The target is a bacterial DUF433 domain-containing protein.

Target sequence: MDHSTSKELMRRITHSPGKMAGRPTIRGLRFPVADVLELLASGMSTEHILIQHPLLEREDITAALFYAALVMKGKDY

Starting nanobody, numbered sequentially along the chain: DVQLVESGGGLVQPGGSLRLSCAYSGSIRYLLFVDWYRQAPGKERELVAGIDAFGLYGADSTNYADSVKGRFTISRDSAKNTVYLQMNSLKPEDTAVYYCNATILSNDRLSEYWGQGTQVTVSS

Backbone model:
């Protein structure tokens, strides 16, 4: 993934103090990153998720995964 | 709580070299991207060079605007919390204010930060 594409993906992750308990959300929507991850974990395909959640975009799902990987990579070992 | 401080700008003759520094400090859990932008008078700010300091598969990756490829090199010294832009074979067209932009994970928040800019002038 090229650098400018990665940077644009990360801009999809939003943080609003005092909303959603400060959890990261998708593009300012009331849609937490964690909910995207739960949909994927339940076995839903990307296409099925996008059909059932028309406010989401394909890049939002990629951004959620990348953000989660970033957070896990930053944990202590 | 995160600060970026640029330095290293100045006046130089065509063909000369300068090295810009972007020192970052504060509560930083992870540095993701550091980019150098420039803005010449009357022009839009443009990306010059970028470094992806968060590599899922390896070391830092870099990218450059076509106008600076082969002349400019971006690098990082994590021990000094500094990103450098080495600018060689400078041309009058490189005259601009150069800005450092960083994307940083701090306290589980992704945020972008900008420095104040440093002037580079290439003139005989």
């Amino acid at each position: 993934m090229d650098h400018s594409t990665s940077k644009e993906l990360m801009r999809r992750i939003t943080h609003s103090p005092g909303k959603m308990a400060g959890r990261p959300t998708i593009r300012g929507l009331r849609f937490p990153v964690a909910d995207v991850l739960e949909l994927l974990a339940s076995g839903m395909s990307t296409e099925h998720i996008l059909i059932q959640h028309p406010l989401l975009e394909r890049e939002d799902i990629t951004a959620a995964l990348f953000y989660a990987a970033l957070v896990m990579k930053g944990k202590d070992y | 709580d995160v600060q970026l401080v640029e330095s290293g700008g100045g006046l130089v003759q065509p063909g000369g070299s300068l090295r810009l520094s972007c020192a970052y400090s504060g509560s930083i859990r992870y540095l993701l991207f550091v980019d150098w932008y420039r803005q010449a008078p009357g022009k839009e700010r443009e990306l010059v060079a970028g470094i992806d300091a968060f590599g899922l598969y390896g070391a830092d990756s870099t990218n450059y605007a076509d106008s600076v490829k082969g002349r400019f090199t971006i690098s990082r010294d994590s021990a000094k919390n500094t990103v450098y832009l080495q600018m060689n074979s400078l041309k009058p067209e490189d005259t601009a204010v150069y800005y450092c932009n960083a994307t940083i994970l701090s306290n589980d928040r992704l945020s972008e930060y900008w420095g104040q800019g440093t002037q580079v002038t290439v003139s005989s």

All structures and binding outcomes described here were computed rather than measured.

The first candidate, Asp35Ser/Asp52Thr/Phe54Met/Glu112Pro, was predicted to weaken binding, and the starting design remained the current lead. The candidate could not be placed reliably on the target. In the starting nanobody, Asp35 and Glu112 formed salt bridges with target Lys7 and Arg11, Asp35 and Asp52 engaged target His3, and Phe54 lay against target Phe66, Leu70 and Lys73. Removing so much acidic and aromatic character at once was probably too costly.

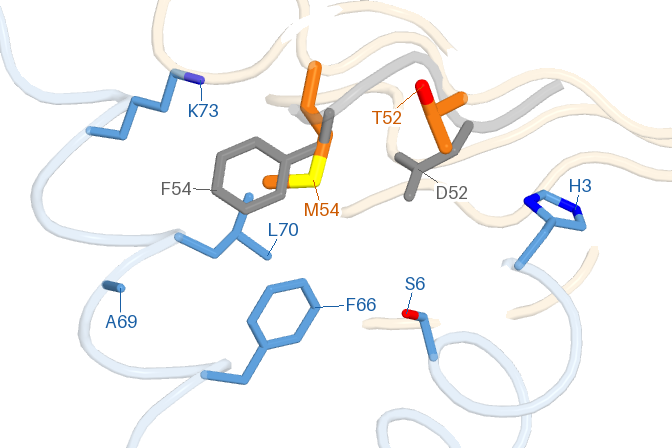
Phe54Met and Asp52Thr, laid onto the earlier pose near target His3, Phe66 and Leu70, with old side chains gray, new ones orange and target residues blue. Only one of the repeated predictions is pictured each time, with dashes for its possible hydrogen bonds; the discussion ignores those that don't recur across predictions.

With Tyr30Arg/Ile51Ser/Asp108Gly, computed binding went up, and this became the current lead. In CDR1, Tyr30 had rested on target Leu70 and Lys73, whereas arginine hydrogen-bonded to the Leu70 backbone and leaned on Gly74. Carbonyls near a helix end suit a positive side chain, which may have helped, although no change was isolated. Binder position 51 still only grazed target His3, and position 108 kept its backbone hydrogen bond to target Tyr67.

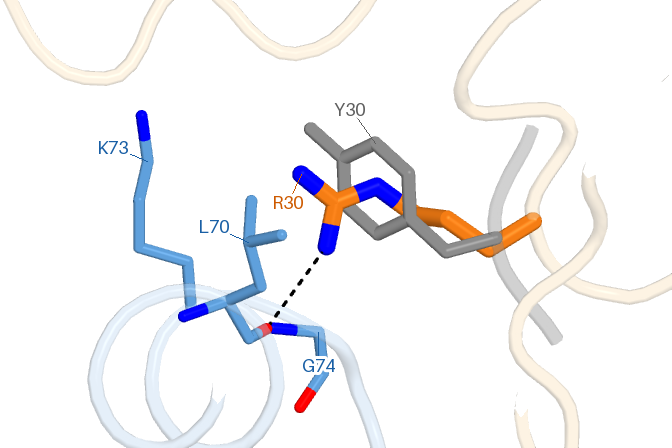
Tyr30Arg beside target Leu70, Lys73 and Gly74.

Tyr57Gly left predicted binding about the same and was not kept. This CDR2 tyrosine had only brushed target Met1, and glycine made no lasting contact, so the ring apparently contributed little.

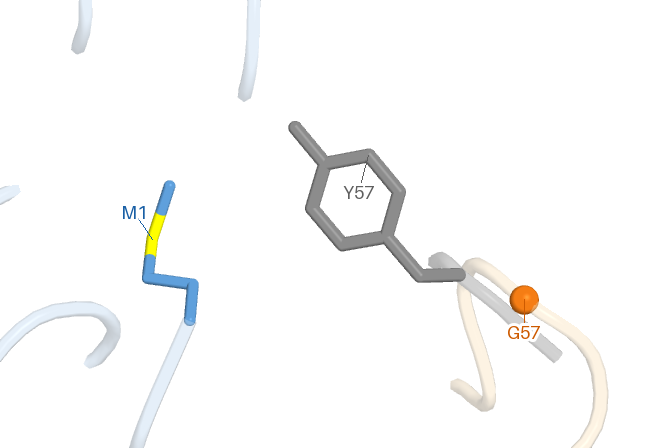
Tyr57Gly near target Met1.

Asp52Glu also made little difference to computed binding, and the current lead stood. The longer CDR2 acid still lay against target His3 but lost its hydrogen bond there, perhaps offset by new packing of binder Asp35 on the same histidine.

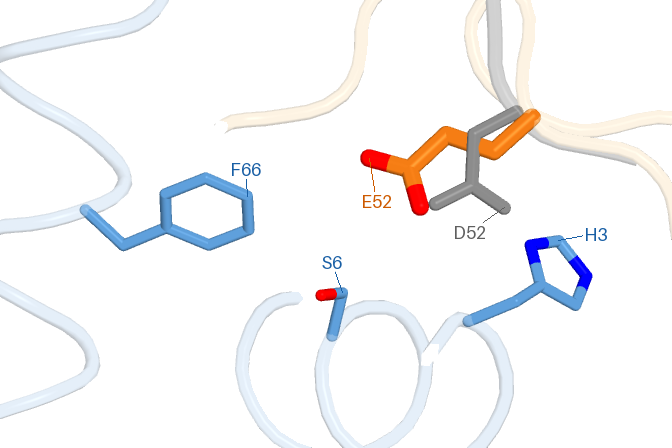
Asp52Glu with target His3, Ser6 and Phe66.

After Arg29Lys, predicted binding was essentially unchanged, and the arginine stayed. It had rested on target Tyr77, while lysine merely skimmed Asp76. Elsewhere, binder Leu56 picked up target Lys73, so small peripheral adjustments seemed to cancel.

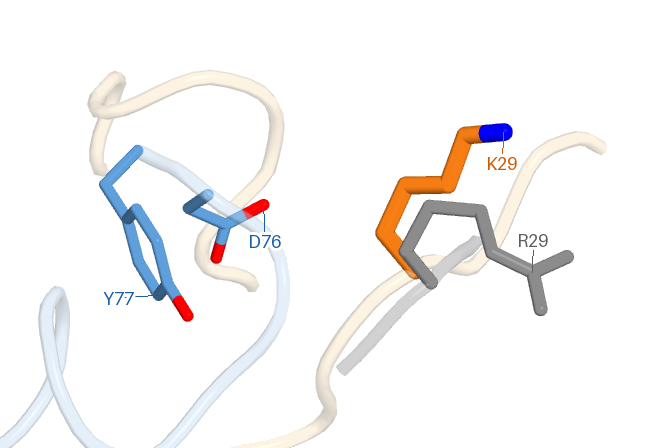
Arg29Lys near target Asp76 and Tyr77.

Leu110Val was predicted to strengthen binding and was carried forward. In CDR3, leucine had packed against target Met10, Ile13 and Tyr67, with a backbone hydrogen bond to His15. Valine kept only the Tyr67 contact, but binder Glu112 gained a salt bridge to target Lys7. The shorter, beta-branched side chain may have let the loop settle better, since its own contacts did not account for the gain.

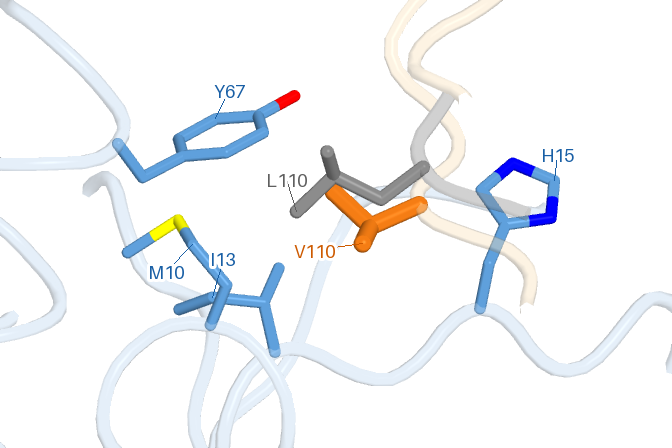
Leu110Val among target Met10, Ile13, His15 and Tyr67.

When Asp52Glu was tried on this new lead, computed binding went down, and the change was dropped. Here aspartate had made both side-chain and backbone hydrogen bonds with target His3, and glutamate retained only packing. Binder Asp35 and Phe54 also lost their packing against target Lys7 and Phe66, respectively. In this setting the extra methylene seemed to disturb a close fit.

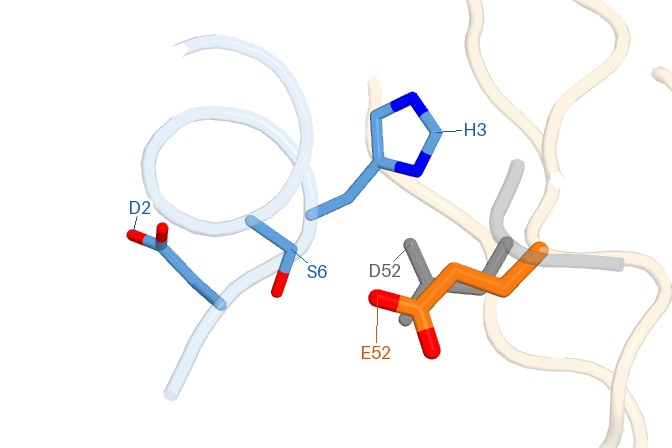
Asp52Glu with target Asp2, His3 and Ser6.

Predicted binding was weaker for Ser51Ile/Asn107Gly, which was set aside. Either residue at binder position 51 only grazed target His3, and neither at 107 held a steady contact, so the contacts did not explain the loss.

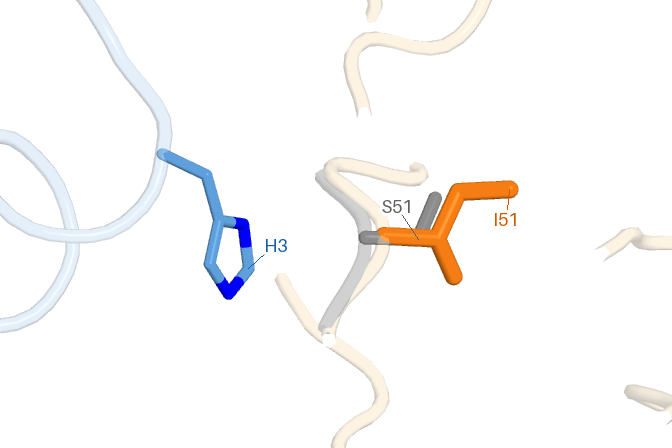
Ser51Ile near target His3.

Arg29Ser/Ser51Ile/Asp52Ser/Asn107Gly likewise lowered computed binding and was not kept. Binder Ser29 gave up the arginine's salt bridge to target Asp76, and Ser52 kept the hydrogen bonds to target His3 but not the packing. The bridge from binder Glu112 to target Lys7 also disappeared. These losses may have mattered, but the changes at 51 and 107 had already been unfavorable as a pair.

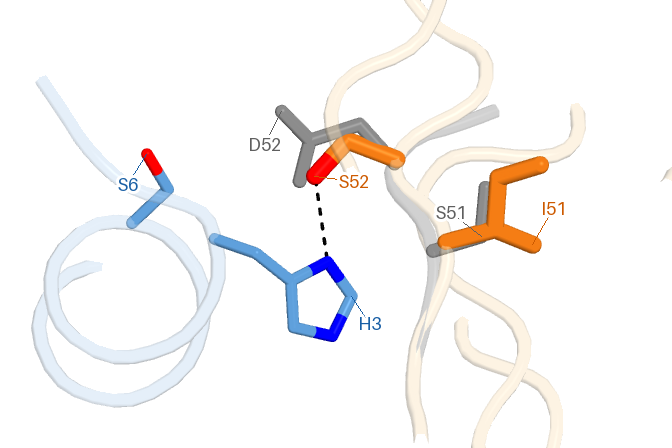
Asp52Ser and Ser51Ile beside target His3 and Ser6.

For Asp52Glu/Leu56Pro/Tyr57Gly/Thr103Ile, predicted binding was stronger, making it the current lead. In CDR3, Ile103 packed against target Lys7, which threonine had scarcely reached; a lysine's aliphatic stem makes a reasonable hydrophobic partner. Binder Glu52 lacked the backbone hydrogen bond to target His3 but now made a side-chain one, while Asp35 added packing and framework Asn63 a hydrogen bond to that histidine. Binder Pro56 kept leucine's contact with target Lys73, Gly57 stayed clear of the target, and Glu112 lost its bridge to Lys7. Since Asp52Glu had never helped alone, the proline and glycine may have reshaped CDR2 to accommodate it, or Ile103 may have outweighed its cost.

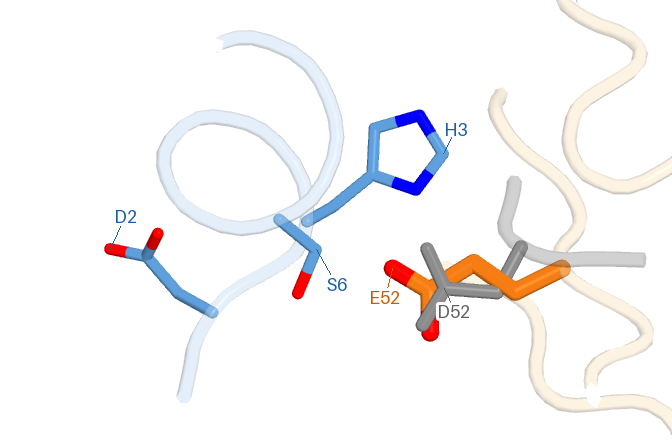
Asp52Glu next to target Asp2, His3 and Ser6.

Computed binding went down with Arg29Ala/Asn107Gln/Glu112Gln, so the current lead was retained. Binder Gln112 reduced the salt bridge with target Arg11 to a hydrogen bond, and Ala29 lost the arginine's hydrogen bond to the target Lys75 backbone. Position 107 gave up only a glancing contact with target Asp76. The missing charges were a plausible cause, though they were not tested separately.

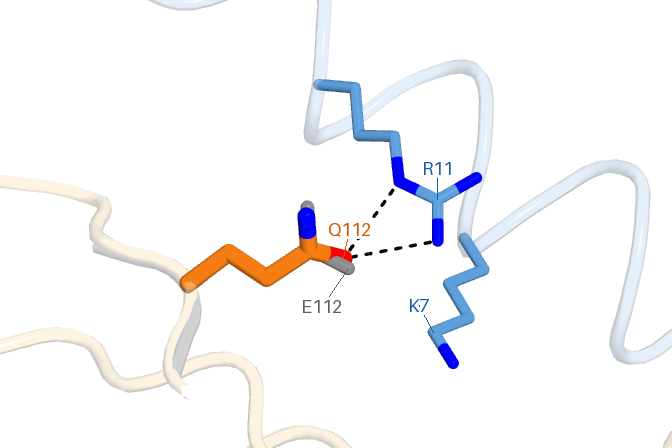
Glu112Gln near target Lys7 and Arg11.

Arg29Lys/Phe33Asp/Asn101Ser was predicted to weaken binding severely and was discarded. No dependable complex emerged. In the current lead, CDR1 Phe33 sat against target His3, Ser6, Lys7 and Met10, and CDR3 Asn101 hydrogen-bonded to Lys7. Arg29Lys had been tolerated on an earlier lead, so the likelier causes were a carboxylate replacing that well-packed ring and the shortening of Asn101.

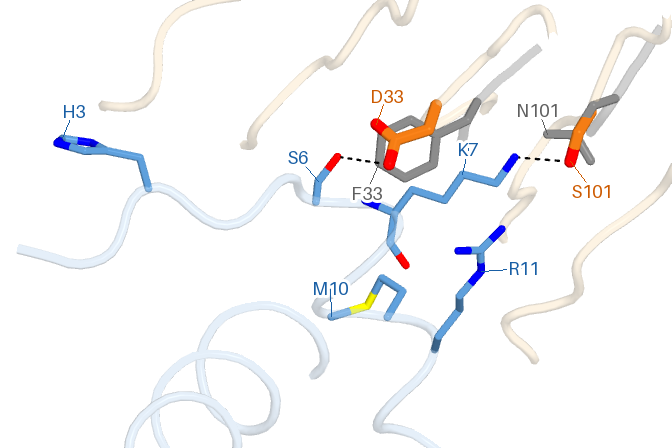
Phe33Asp and Asn101Ser with target His3, Ser6, Lys7, Met10 and Arg11.

With Arg30Ser/Gly55Phe, predicted binding was weaker, and neither change was kept. Serine lost the arginine's hold on the target Leu70 backbone and Gly74, probably for lack of reach, and only brushed Lys75. New packing of binder Phe55, Arg29 and Leu32 against target Lys73, Tyr77 and Met10, respectively, did not compensate.

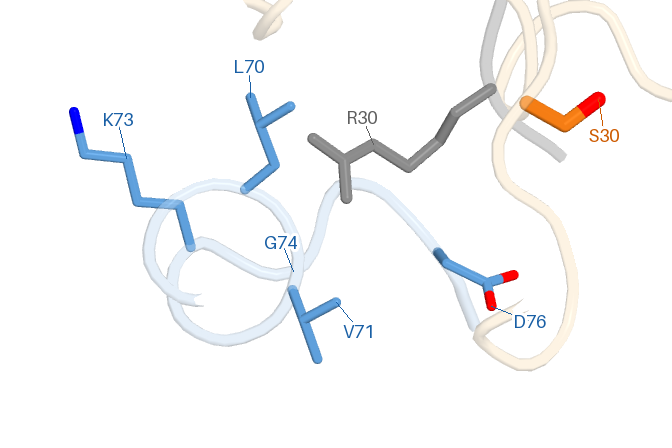
Arg30Ser near target Leu70, Lys73 and Gly74.

Arg30Tyr/Ile103Thr/Gly108Asp sent computed binding far down and was rejected. The model found no convincing binding mode. The changes removed the arginine that bonded to the target Leu70 backbone, the isoleucine on target Lys7, and a glycine whose backbone bonded to target His15 and Tyr67. All the incoming residues had been present at the start, suggesting that the intervening changes had come to depend on one another.

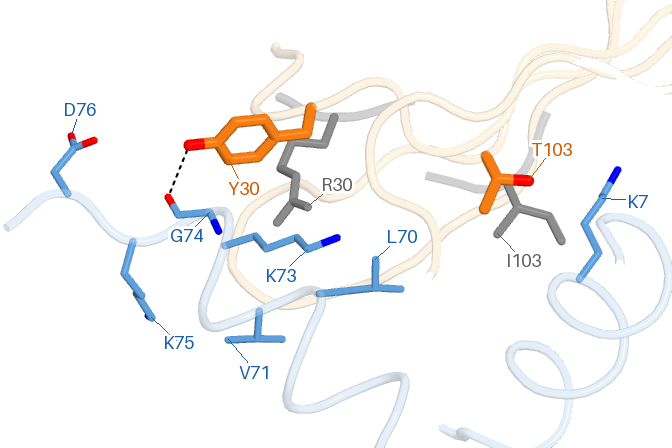
Arg30Tyr and Ile103Thr with target Lys7, Leu70 and Gly74.

Ser106His/Gly108Leu raised computed binding and became the current lead. In CDR3, Leu108 kept the backbone hydrogen bond to target Tyr67, gave up the one to His15, and added packing against Val71. Covering that hydrophobic helix surface was the likeliest benefit, as binder position 106 made no steady contact before or after, but an indirect role for the histidine remained possible.

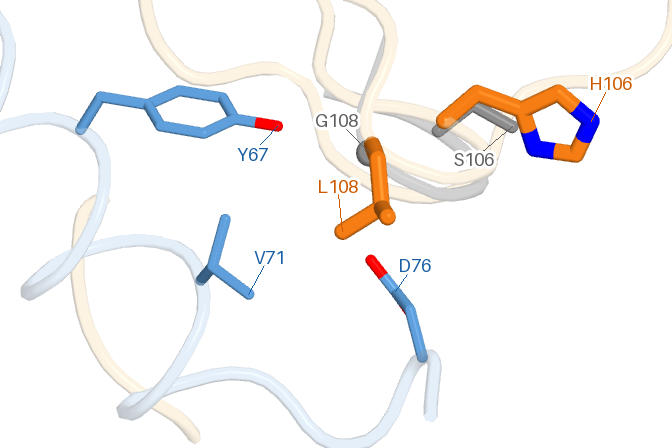
Gly108Leu and Ser106His near target Tyr67, Val71 and Asp76.

Predicted binding was much weaker for Arg29Thr/Leu32Phe/Asp35Glu/Phe54Ala, which was dropped. Binder Glu35 kept the salt bridge to target Lys7 but lost His3, as did the hydrogen bond from Asn63. Ala54 made a backbone hydrogen bond to target Lys73 but left Phe66 and Leu70 without the aromatic ring. Binder Arg30 shifted from the target Leu70 backbone to that of Gly74, Phe32 added target Met10, and position 29 remained free. The new contacts apparently could not replace the His3 network and the aromatic packing.

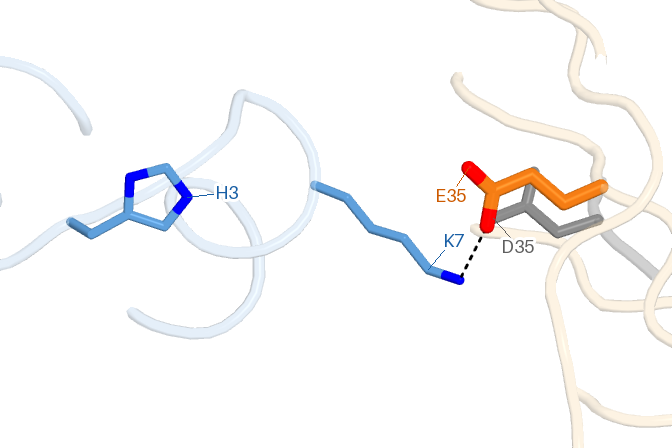
Asp35Glu beside target His3 and Lys7.

Phe33Ile/Pro56Leu was predicted to weaken binding, and the current lead stood. Binder Ile33 reached only target Lys7, losing His3, Ser6 and Met10. Binder Leu56 spread from target Lys73 onto Phe66, Ala69 and Leu70, and Ile103 picked up Met10. A broad ring at 33 seemed worth more than these additions, although losing the proline's rigidity might also have hurt.

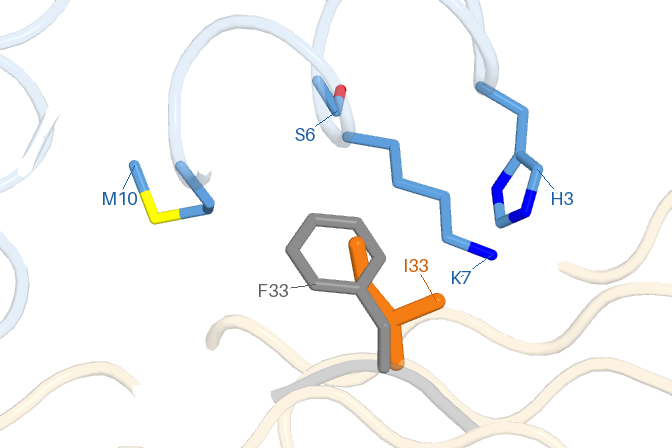
Phe33Ile against target His3, Ser6, Lys7 and Met10.

Under Arg30Ile/Gly55Ser/Leu108Gly, computed binding went down sharply, and the candidate was discarded. Binder Ile30 could not supply the side-chain hydrogen bond to the target Leu70 backbone, and Gly108 regained target His15 but uncovered Val71. Ser55 made a backbone hydrogen bond to target Lys73 and Pro56 reached Phe66, yet Phe54 came off Phe66 and Leu70 and Glu52 stopped packing on His3. The disturbance thus appeared to extend across all the binding loops.

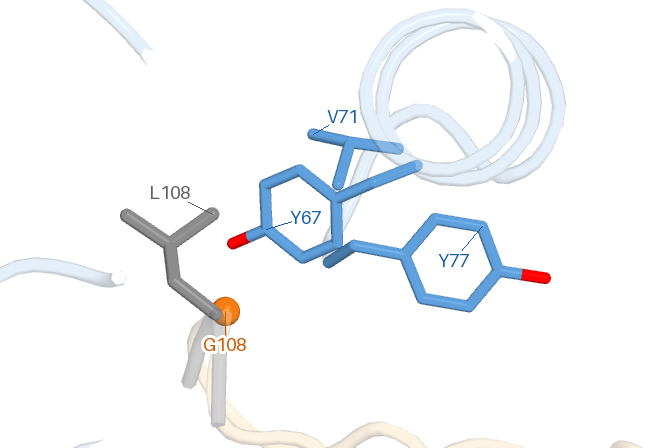
Leu108Gly near target Tyr67, Val71 and Tyr77.

Leu108Phe left predicted binding about level and was not adopted. Phenylalanine preserved the backbone hydrogen bond to target Tyr67 and the packing on Val71, and also reached Tyr77. Leucine apparently already covered the useful surface.

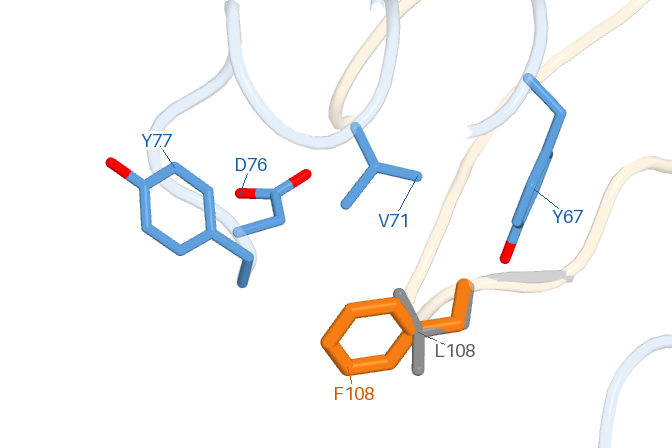
Leu108Phe with target Tyr67, Val71, Asp76 and Tyr77.

The best design overall was the lead established by Ser106His/Gly108Leu. Relative to the start it carried Tyr30Arg/Ile51Ser/Asp52Glu/Leu56Pro/Tyr57Gly/Thr103Ile/Ser106His/Asp108Leu/Leu110Val, and its predicted binding was far stronger, with a confidently modelled interface.

Final sequence: DVQLVESGGGLVQPGGSLRLSCAYSGSIRRLLFVDWYRQAPGKERELVAGSEAFGPGGADSTNYADSVKGRFTISRDSAKNTVYLQMNSLKPEDTAVYYCNAIILHNLRVSEYWGQGTQVTVSS

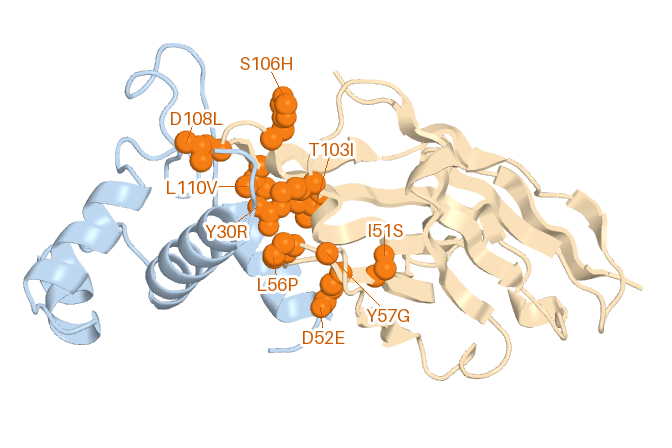
The whole final complex, with the target pale blue, the binder pale orange and side chains that differ from the start as orange spheres.

Against the target's first helix, the predictions favored an aromatic ring at binder position 33 within a polar network. Binder Asp35, Glu52 and Asn63 held target His3; Asp35, Tyr37 and Asn101 bonded to target Lys7, with Ile103 packed alongside; and an acid at 112 paired with target Arg11. Along the C-terminal helix they favored hydrophobic cover: binder Phe54 on target Phe66 and Leu70, Leu32 and Leu105 around Leu70, leucine or phenylalanine at 108 on Val71, and a compact valine at 110 on Tyr67. A long hydrogen-bond donor, binder Arg30, suited the backbone at that helix's end.

The predictions disfavored candidates that removed the rings at binder positions 33 or 54, altered the acids at 35 or 112, or replaced Arg30, although these changes always came with others. Glutamate at 52 was favored only alongside its companion changes, and extra contacts at the target's termini brought no evident predicted benefit.